The target is an ABM domain-containing protein from Myxococcales bacterium.

Target sequence: MMIVATMKVKRSELEAFRSFEGLAARIMQRHGGALERAVFVDSGEGDWVREVHLVRFDDAAAFERYREDQELKSHAALRERCVLETEVLVGDEVDYYSSSIGSGSGNTAS

Starting binder sequence: QNFVSYYDENASLEELKQRLAEVQEDIRNLKRAMERFIEKNGADHKEEIAAYQESLASLKELAQELQQLIEKKEQQ

This is the structural model for those sequences.
């Protein structure tokens, strides 16, 4: 199960956002989730940026347990200050392009 | 207020110590982020600073609970 999360973030709050996402990444691991890819997108102008996260969970129940995690919820105020928009798409990984995506490469945590 | 969940009841002593180390690192990182925010934006951004402080308080409470669990297991 793959989650595509797109966040529009106030540029002035990017440190707060990354602090929250660091906390969230540790919590999602407790529920069998993994942040596999994070992409920073900056148009160069304006008061906002985007960040796109690819997250894997074993199933929908694991993702729901993560969303309802009380430790995660304790940091909601930190997130609400920095995130202008969120879009969450639930899908599946496709393998039509597997030779192009780089099979066998593990994503190292950072 | 009881933010410790999966690890509290079934975790080994080593898992609890690792979790405590992670929480302590998170506290340090969040304090540094708050300090940089205040340096850049000023201390009059009360709501933004309060959000950092609320998260720090939650992490410190969690660290304290983990410390207590570790002490209990070490006495067994």
């Amino acid at each position: 199960m793959m989650i595509v999360a797109t966040m529009k973030v106030k540029r002035s709050e990017l440190e707060a956002f990354r602090s929250f996402e660091g906390l969230a990444a540790r919590i999602m691991q407790r529920h069998g989730g993994a942040l596999e890819r994070a992409v920073f997108v900056d148009s160069g102008e304006g008061d906002w940026v985007r960040e796109v996260h690819l997250v894997r969970f074993d199933d929908a129940a694991a993702f729901e347990r993560y969303r309802e995690d009380q430790e995660l919820k304790s940091h909601a105020a930190l997130r609400e200050r920095c995130v202008l928009e969120t879009e969450v798409l639930v899908g599946d990984e496709v393998d039509y392009y597997s030779s192009s995506i780089g099979s066998g490469s593990g994503n190292t945590a950072s | 207020q009881n933010f410790v969940s999966y690890y509290d009841e079934n975790a080994s002593l080593e898992e609890l110590k690792q979790r405590l180390a992670e929480v302590q690192e998170d506290i340090r990182n969040l304090k540094r982020a708050m300090e940089r925010f205040i340096e850049k934006n000023g201390a009059d951004h009360k709501e933004e600073i309060a959000a950092y402080q609320e998260s720090l308080a939650s992490l410190k409470e969690l660290a304290q609970e983990l410390q207590q669990l570790i002490e209990k297991k070490e006495q067994q």

Every structure here is computed, and every verdict of better or poorer comes from a predicted interface, not from a measured affinity.

## Mutant 1: position 55

Taking the starting minibinder as the parent sequence, what does S55Y in its third helix do?

Prediction: Computed binding goes down sharply. Ser55 lies against the target's His75 and hydrogen-bonds to it, whereas the mutant cannot be placed reliably on the target. A tyrosine ring is probably too bulky for so close an approach.

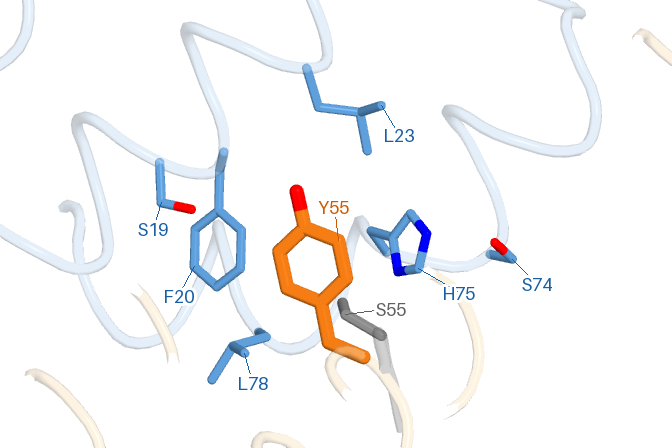
S55Y near the target's Leu23, Ser74, His75 and Leu78, with the old side chain gray, the new one orange and target residues blue. Only one of the repeated predictions is pictured each time, with dashes for its possible hydrogen bonds; the description keeps to bonds found in a majority of the models.

## Mutant 2: position 7

How does Y7W, in the binder's first helix, compare with the parent sequence?

Prediction: Predicted affinity is essentially unchanged. Tyr7 only grazes the target's Arg30, and Trp7 does the same, so the larger ring appears to go unused. The mutation is not kept.

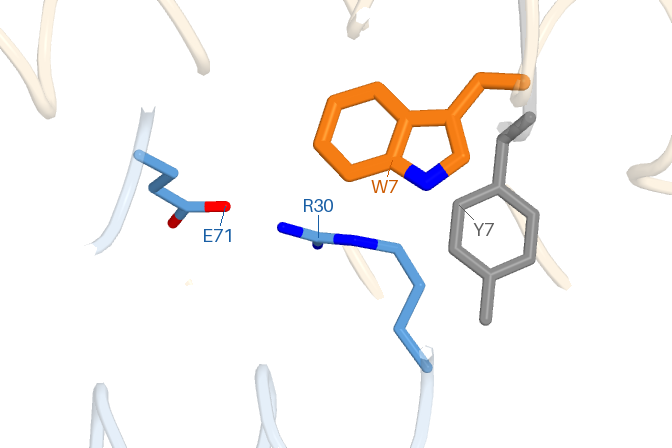
Y7W with the target's Arg30 and Glu71.

## Mutant 3: position 33

What follows from A33I in the binder's second helix?

Prediction: The mutant is a much better predicted binder. Ala33 just brushes the target's Glu15 and Ser19, while Ile33 rests against Glu15 and Ala16. The branched hydrocarbon side chain probably fills space that a methyl group leaves open. This becomes the parent sequence.

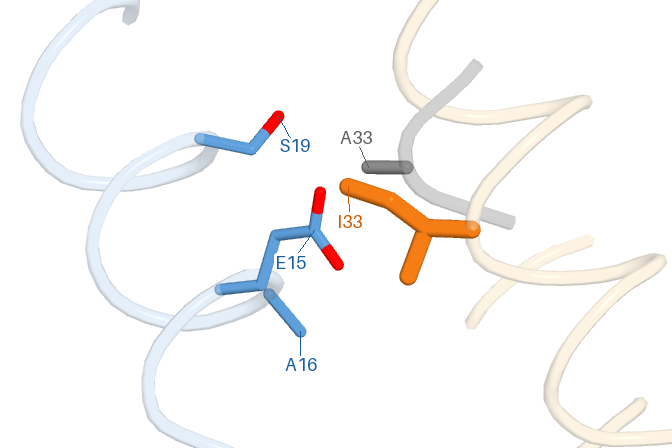
A33I beside the target's Glu15, Ala16 and Ser19.

## Mutant 4: positions 19, 22 and 48

What happens with R19Q and E22Y in helix 2, plus E48R in helix 3?

Prediction: Predicted affinity falls steeply. Gln19 escapes the nearby positive charges of the target's Arg26 and Arg30, but gives up Arg19's salt bridge to target Glu71. Tyr22 loses Glu22's light contact with Arg26. Arg48 still leans on target Arg81 and pairs with Glu13, but sits near the positive Lys10. The charge trades seem unfavorable overall, though no single mutation can be blamed.

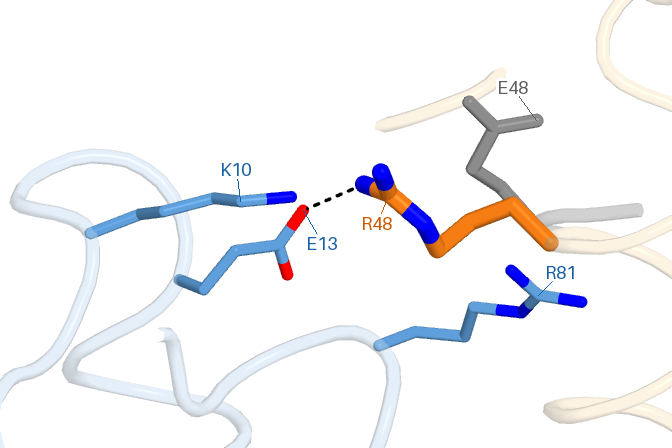
E48R among the target's Lys10, Glu13 and Arg81.

## Mutant 5: positions 54, 58 and 59

How does helix 3 take E54D, S58G and L59Y together?

Prediction: This mutant is predicted to bind far worse. Gly58 cannot make Ser58's hydrogen bond to target Ser74, and the shorter Asp54 only skims target Ala77. Tyr59 keeps Leu59's contact with target His75 and adds Leu23, which the binder's Asp26 no longer meets. The lost hydrogen bond, glycine's weak helix preference and crowding by tyrosine could each contribute.

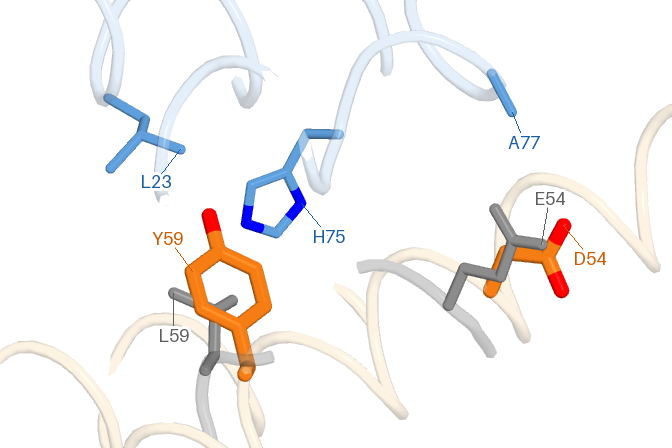
L59Y and E54D with the target's Leu23, His75 and Ala77.

## Mutant 6: positions 22, 30 and 54

What comes of E22P and L30F in helix 2, combined with E54D?

Prediction: Computed binding stays about level. Where Leu30 meets the target's Leu78, Phe30 also reaches Ser19 and Leu23, and Pro22 settles against target Arg26. However, Asp54 drifts clear of the target, and the binder's Tyr6 and Asp26 lose their respective contacts with Arg30 and Leu23. Gains and losses may cancel, and the parent sequence stands.

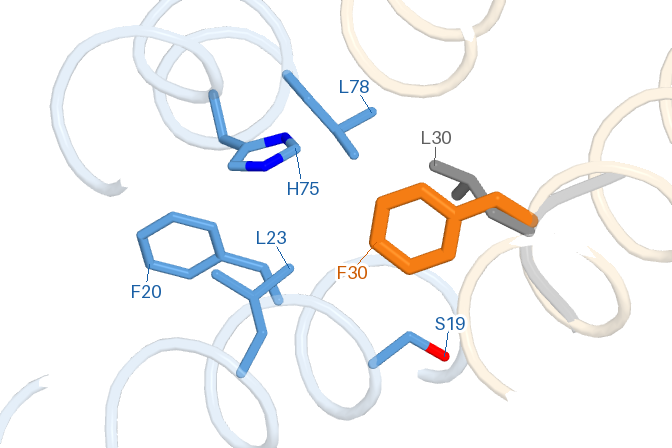
L30F with the target's Ser19, Leu23 and Leu78.

## Mutant 7: position 3

What is the effect of F3L, near the start of helix 1?

Prediction: The mutant is a poorer predicted binder. Both Phe3 and Leu3 lie against the target's Gln70 and Glu71, so the contact partners do not explain the drop. A flat aromatic ring may cover these long side chains better than leucine can.

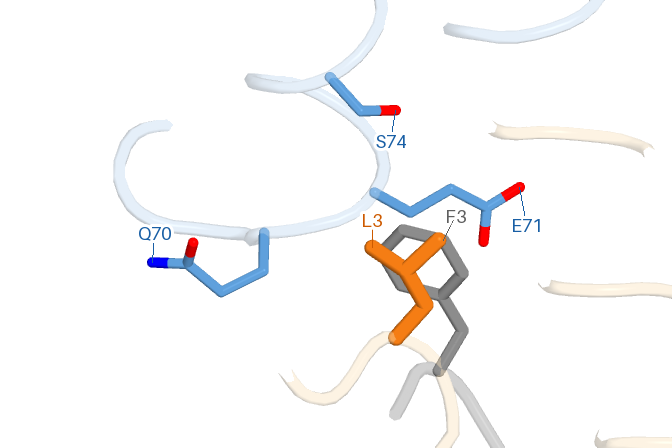
F3L beside the target's Gln70, Glu71 and Ser74.

## Mutant 8: position 7

How does Y7W fare with Ile33 in the parent sequence?

Prediction: Predicted affinity falls. As before, either ring makes only glancing contact with the target's Arg30, which offers no explanation for the decline. Tryptophan alone has brought no benefit in either background.

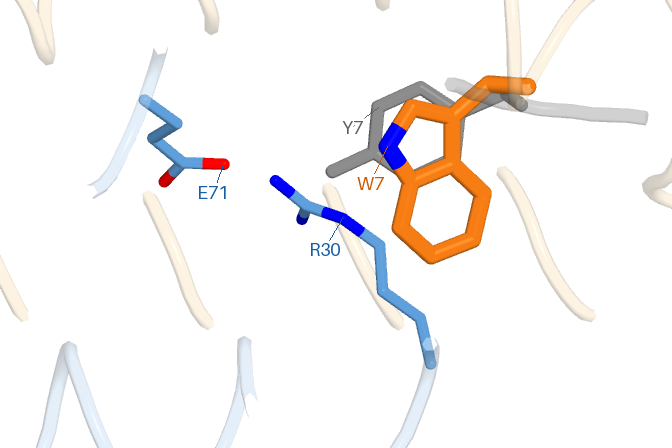
Y7W near the target's Arg30 and Glu71.

## Mutant 9: position 32

Does R32M, in helix 2, alter computed binding?

Prediction: It makes little difference. Neither Arg32 nor Met32 stays in touch with the target, which probably explains the tolerance. A salt bridge appears between the binder's Glu47 and target Arg81 without a clear benefit, and the mutation is dropped.

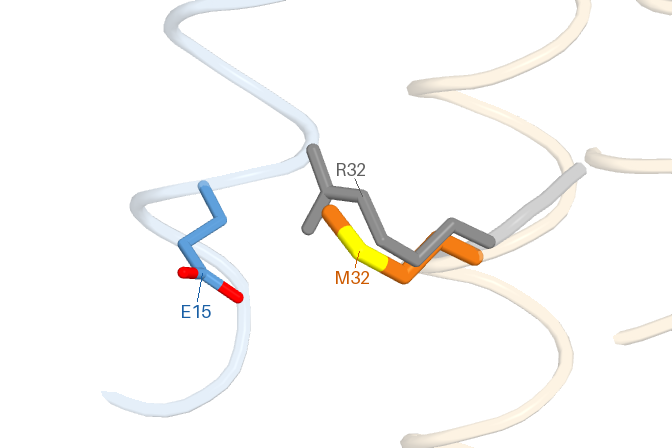
R32M with the target's Glu15.

## Mutant 10: positions 3, 51 and 58

What results from F3E together with A51L and S58L in helix 3?

Prediction: Computed binding goes down a long way. Glu3 loses Phe3's hold on the target's Gln70 and Glu71, perhaps repelled by the latter. Leu58 touches target Ser74 but cannot hydrogen-bond as Ser58 does, and Leu51 keeps target Ala77 while trading Arg81 for Leu78. The binder moves, and its Arg19 loses the salt bridge to Glu71. These effects cannot be separated.

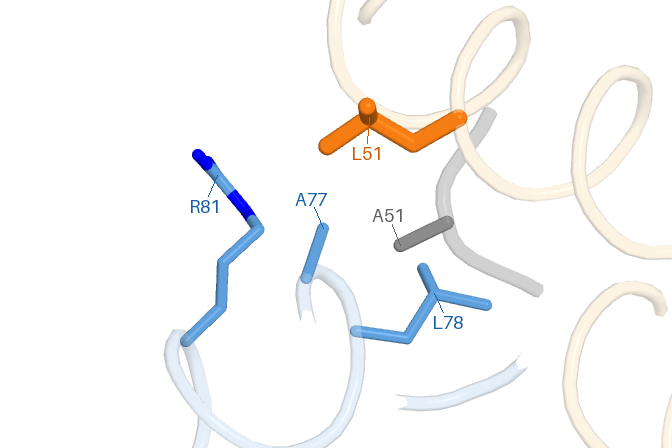
A51L with the target's Ala77, Leu78 and Arg81.

## Mutant 11: positions 37, 59 and 62

What about F37S in helix 2, with L59V and L62F in helix 3?

Prediction: The result is a far poorer predicted binder, with no dependable model of the complex. In the parent sequence, Leu59 rests on target His75, Leu62 skims target Glu71, and Phe37 lightly meets target Glu13 and Arg81. Resizing these hydrophobic side chains together might disturb the interface or the binder's own fold.

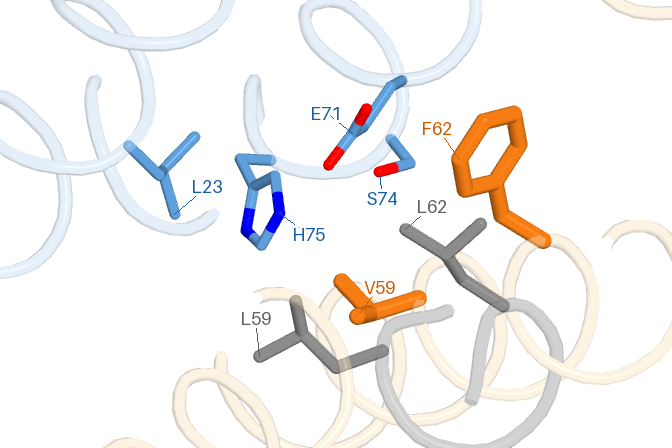
L59V and L62F with the target's Leu23, Glu71, Ser74 and His75.

## Mutant 12: positions 7, 19 and 67

How do Y7W, R19F and Q67R, one in each helix, act together?

Prediction: Predicted affinity rises greatly. Arg19 pairs with target Glu71 but sits near the positive Arg26 and Arg30, whereas the neutral Phe19 lies against Arg30. The binder repositions, and Trp7 now contacts target Arg30 and His31. The binder's Tyr6 moves from Arg30 to Arg65, and its Glu22 takes over from Asp26 in bridging to Arg26. Arg67, like Gln67, stays off the target.

Aromatic rings suit arginine's flat, charged end, so replacing repulsion with ring contacts is a plausible explanation, although no mutation is isolated here. All three enter the parent sequence.

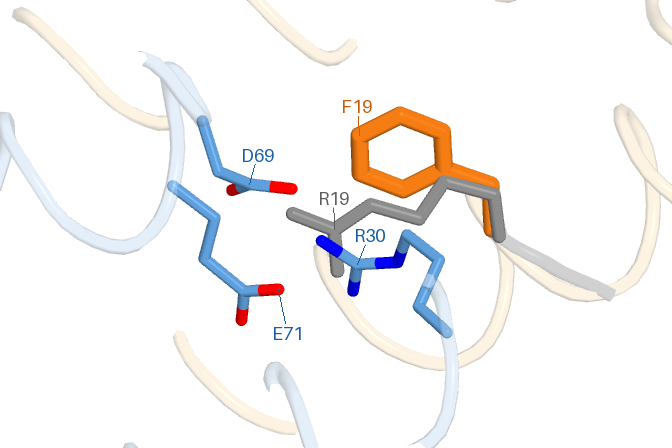
R19F near the target's Arg30, Asp69 and Glu71, with the old binder superimposed on the new pose.

## Mutant 13: positions 19, 51 and 55

What does this parent sequence make of F19Y, A51V and S55Y?

Prediction: The mutant is predicted to bind much worse, and its placement is uncertain. Beforehand, Phe19 meets target Arg30, Ala51 brushes target Leu78 and Arg81, and Ser55 hydrogen-bonds to the backbone of target Ser74. S55Y is a likely cause, having had this effect alone, so little can be concluded about Tyr19 or Val51.

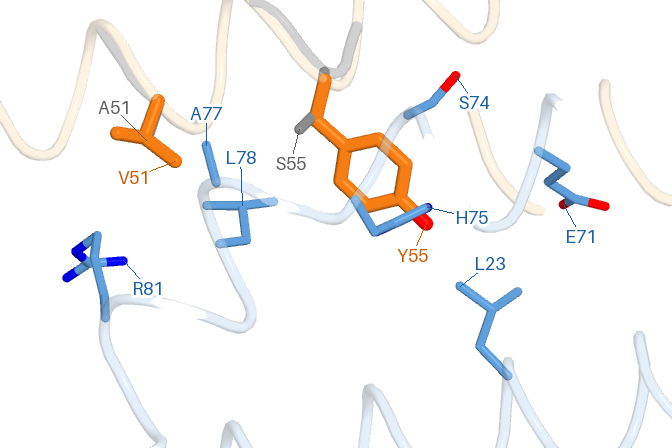
S55Y and A51V, overlaid on the parent sequence's pose, near the target's Ser74, His75, Leu78 and Arg81.

## Mutant 14: positions 3, 19 and 65

What happens when F3N and F19E are joined by E65N in helix 3?

Prediction: Computed binding goes down drastically, and no trustworthy arrangement emerges. The mutant lacks the rings that meet target Gln70 (Phe3) and Arg30 (Phe19), as well as Glu65, which grazes Gln70. Glu19 could in principle pair with Arg30, but the target's acidic Asp69 and Glu71 are also nearby. Losing both rings is a plausible cause.

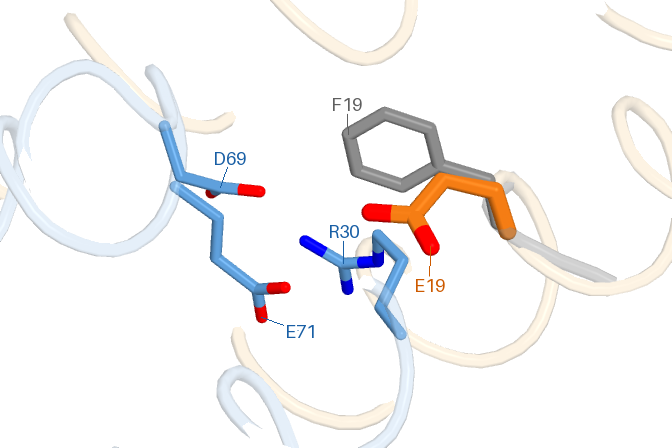
F19E, overlaid on the parent sequence's pose, with the target's Arg30, Asp69 and Glu71.

## Mutant 15: position 19

What does F19H do on its own?

Prediction: Predicted affinity falls by a wide margin. His19 gives up Phe19's contact with target Arg30 and merely brushes Arg26 and Glu71. The binder slips, parting its Tyr6 from target Arg65 and breaking the salt bridge from its Glu22 to Arg30. Phenylalanine's larger, nonpolar ring seems to help hold the parent sequence's orientation.

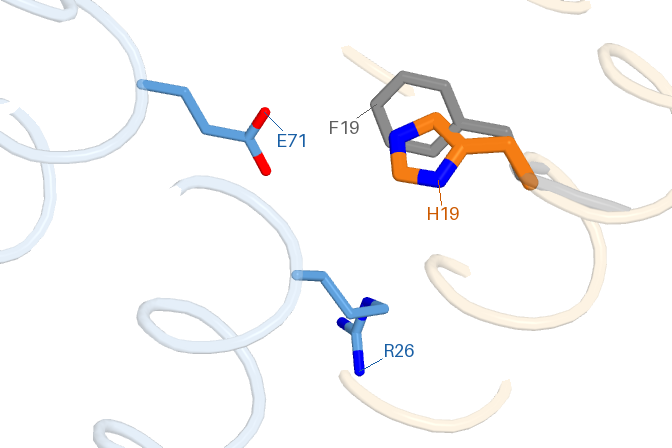
F19H with the target's Arg26 and Glu71, the old binder superimposed on the new pose.

## Mutant 16: position 3

How does F3L fare alongside Trp7 and Phe19?

Prediction: It gives a much poorer predicted binder. Leu3 touches the target's Gln70 just as Phe3 does, leaving the size of the loss unexplained. Still, leucine has now fallen short in both backgrounds, suggesting that ring shape matters beyond hydrophobicity.

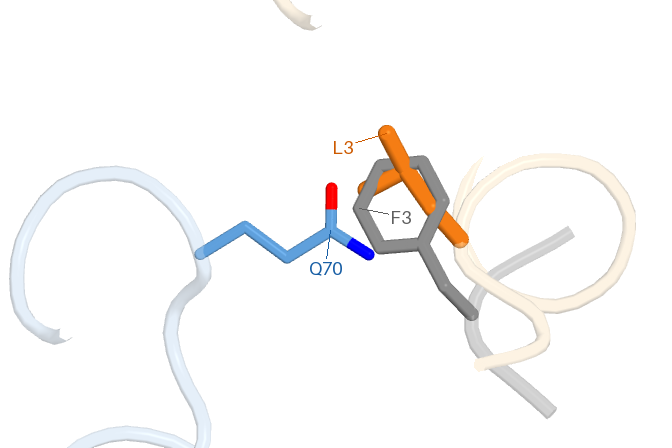
F3L against the target's Gln70.

## Mutant 17: position 46

Does K46V, in helix 3, change anything?

Prediction: Computed binding holds roughly steady. Neither Lys46 nor Val46 engages the target, so the interface probably feels little of the change. The parent sequence is retained.

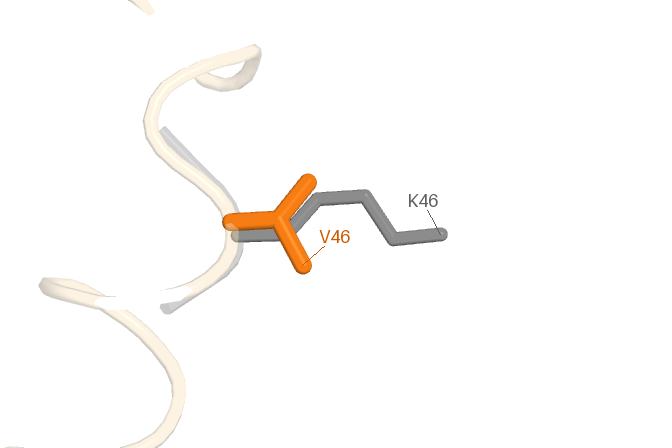
K46V, with no target residue near enough to be drawn.

## What the predictions favor

The best design is mutant 12, which carries Y7W, R19F, A33I and Q67R and is predicted to bind far better than the starting binder, with a confidently modelled interface.

Final binder sequence: QNFVSYWDENASLEELKQFLAEVQEDIRNLKRIMERFIEKNGADHKEEIAAYQESLASLKELAQELRQLIEKKEQQ

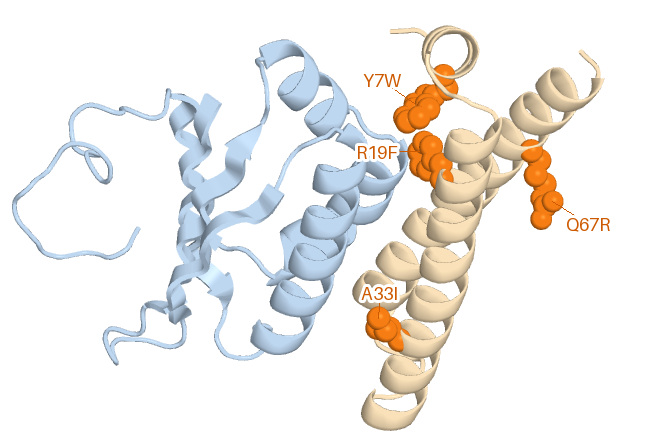
The final complex, with the target pale blue, the binder pale orange and the side chains that differ from the start as orange spheres.

The predictions favor aromatic rings against the target's long polar side chains: Phe19 on Arg30, Trp7 on Arg30 and His31, Tyr6 on Arg65, and Phe3 on Gln70. Single mutations support both phenylalanines, while Trp7 appears in an improved design only in combination. Nearby, the binder's acidic Glu22 pairs with target Arg26 and Arg30, and its Asp26 hydrogen-bonds to target His75.

Along the target helix from Gln70 to Arg81, the favored design uses small hydroxyl side chains, Ser55 and Ser58, to hydrogen-bond with target Ser74. Around them, the binder's Val23, Leu30, Tyr52, Leu59 and Leu62 supply hydrophobic contact, and its Glu48 rests on Arg81. Isoleucine is preferred to alanine at binder position 33, although it is not among the final model's main contacts.

The predictions argue against tyrosine at binder position 55, leucine at 3 and histidine at 19. Less firmly, since the evidence comes from combined mutations, they discourage removing Ser58's hydroxyl, resizing Leu59 or placing positive charge beside the target's Arg26 and Arg30. The mutations at binder positions 32 and 46, off the interface, offer no predicted gain.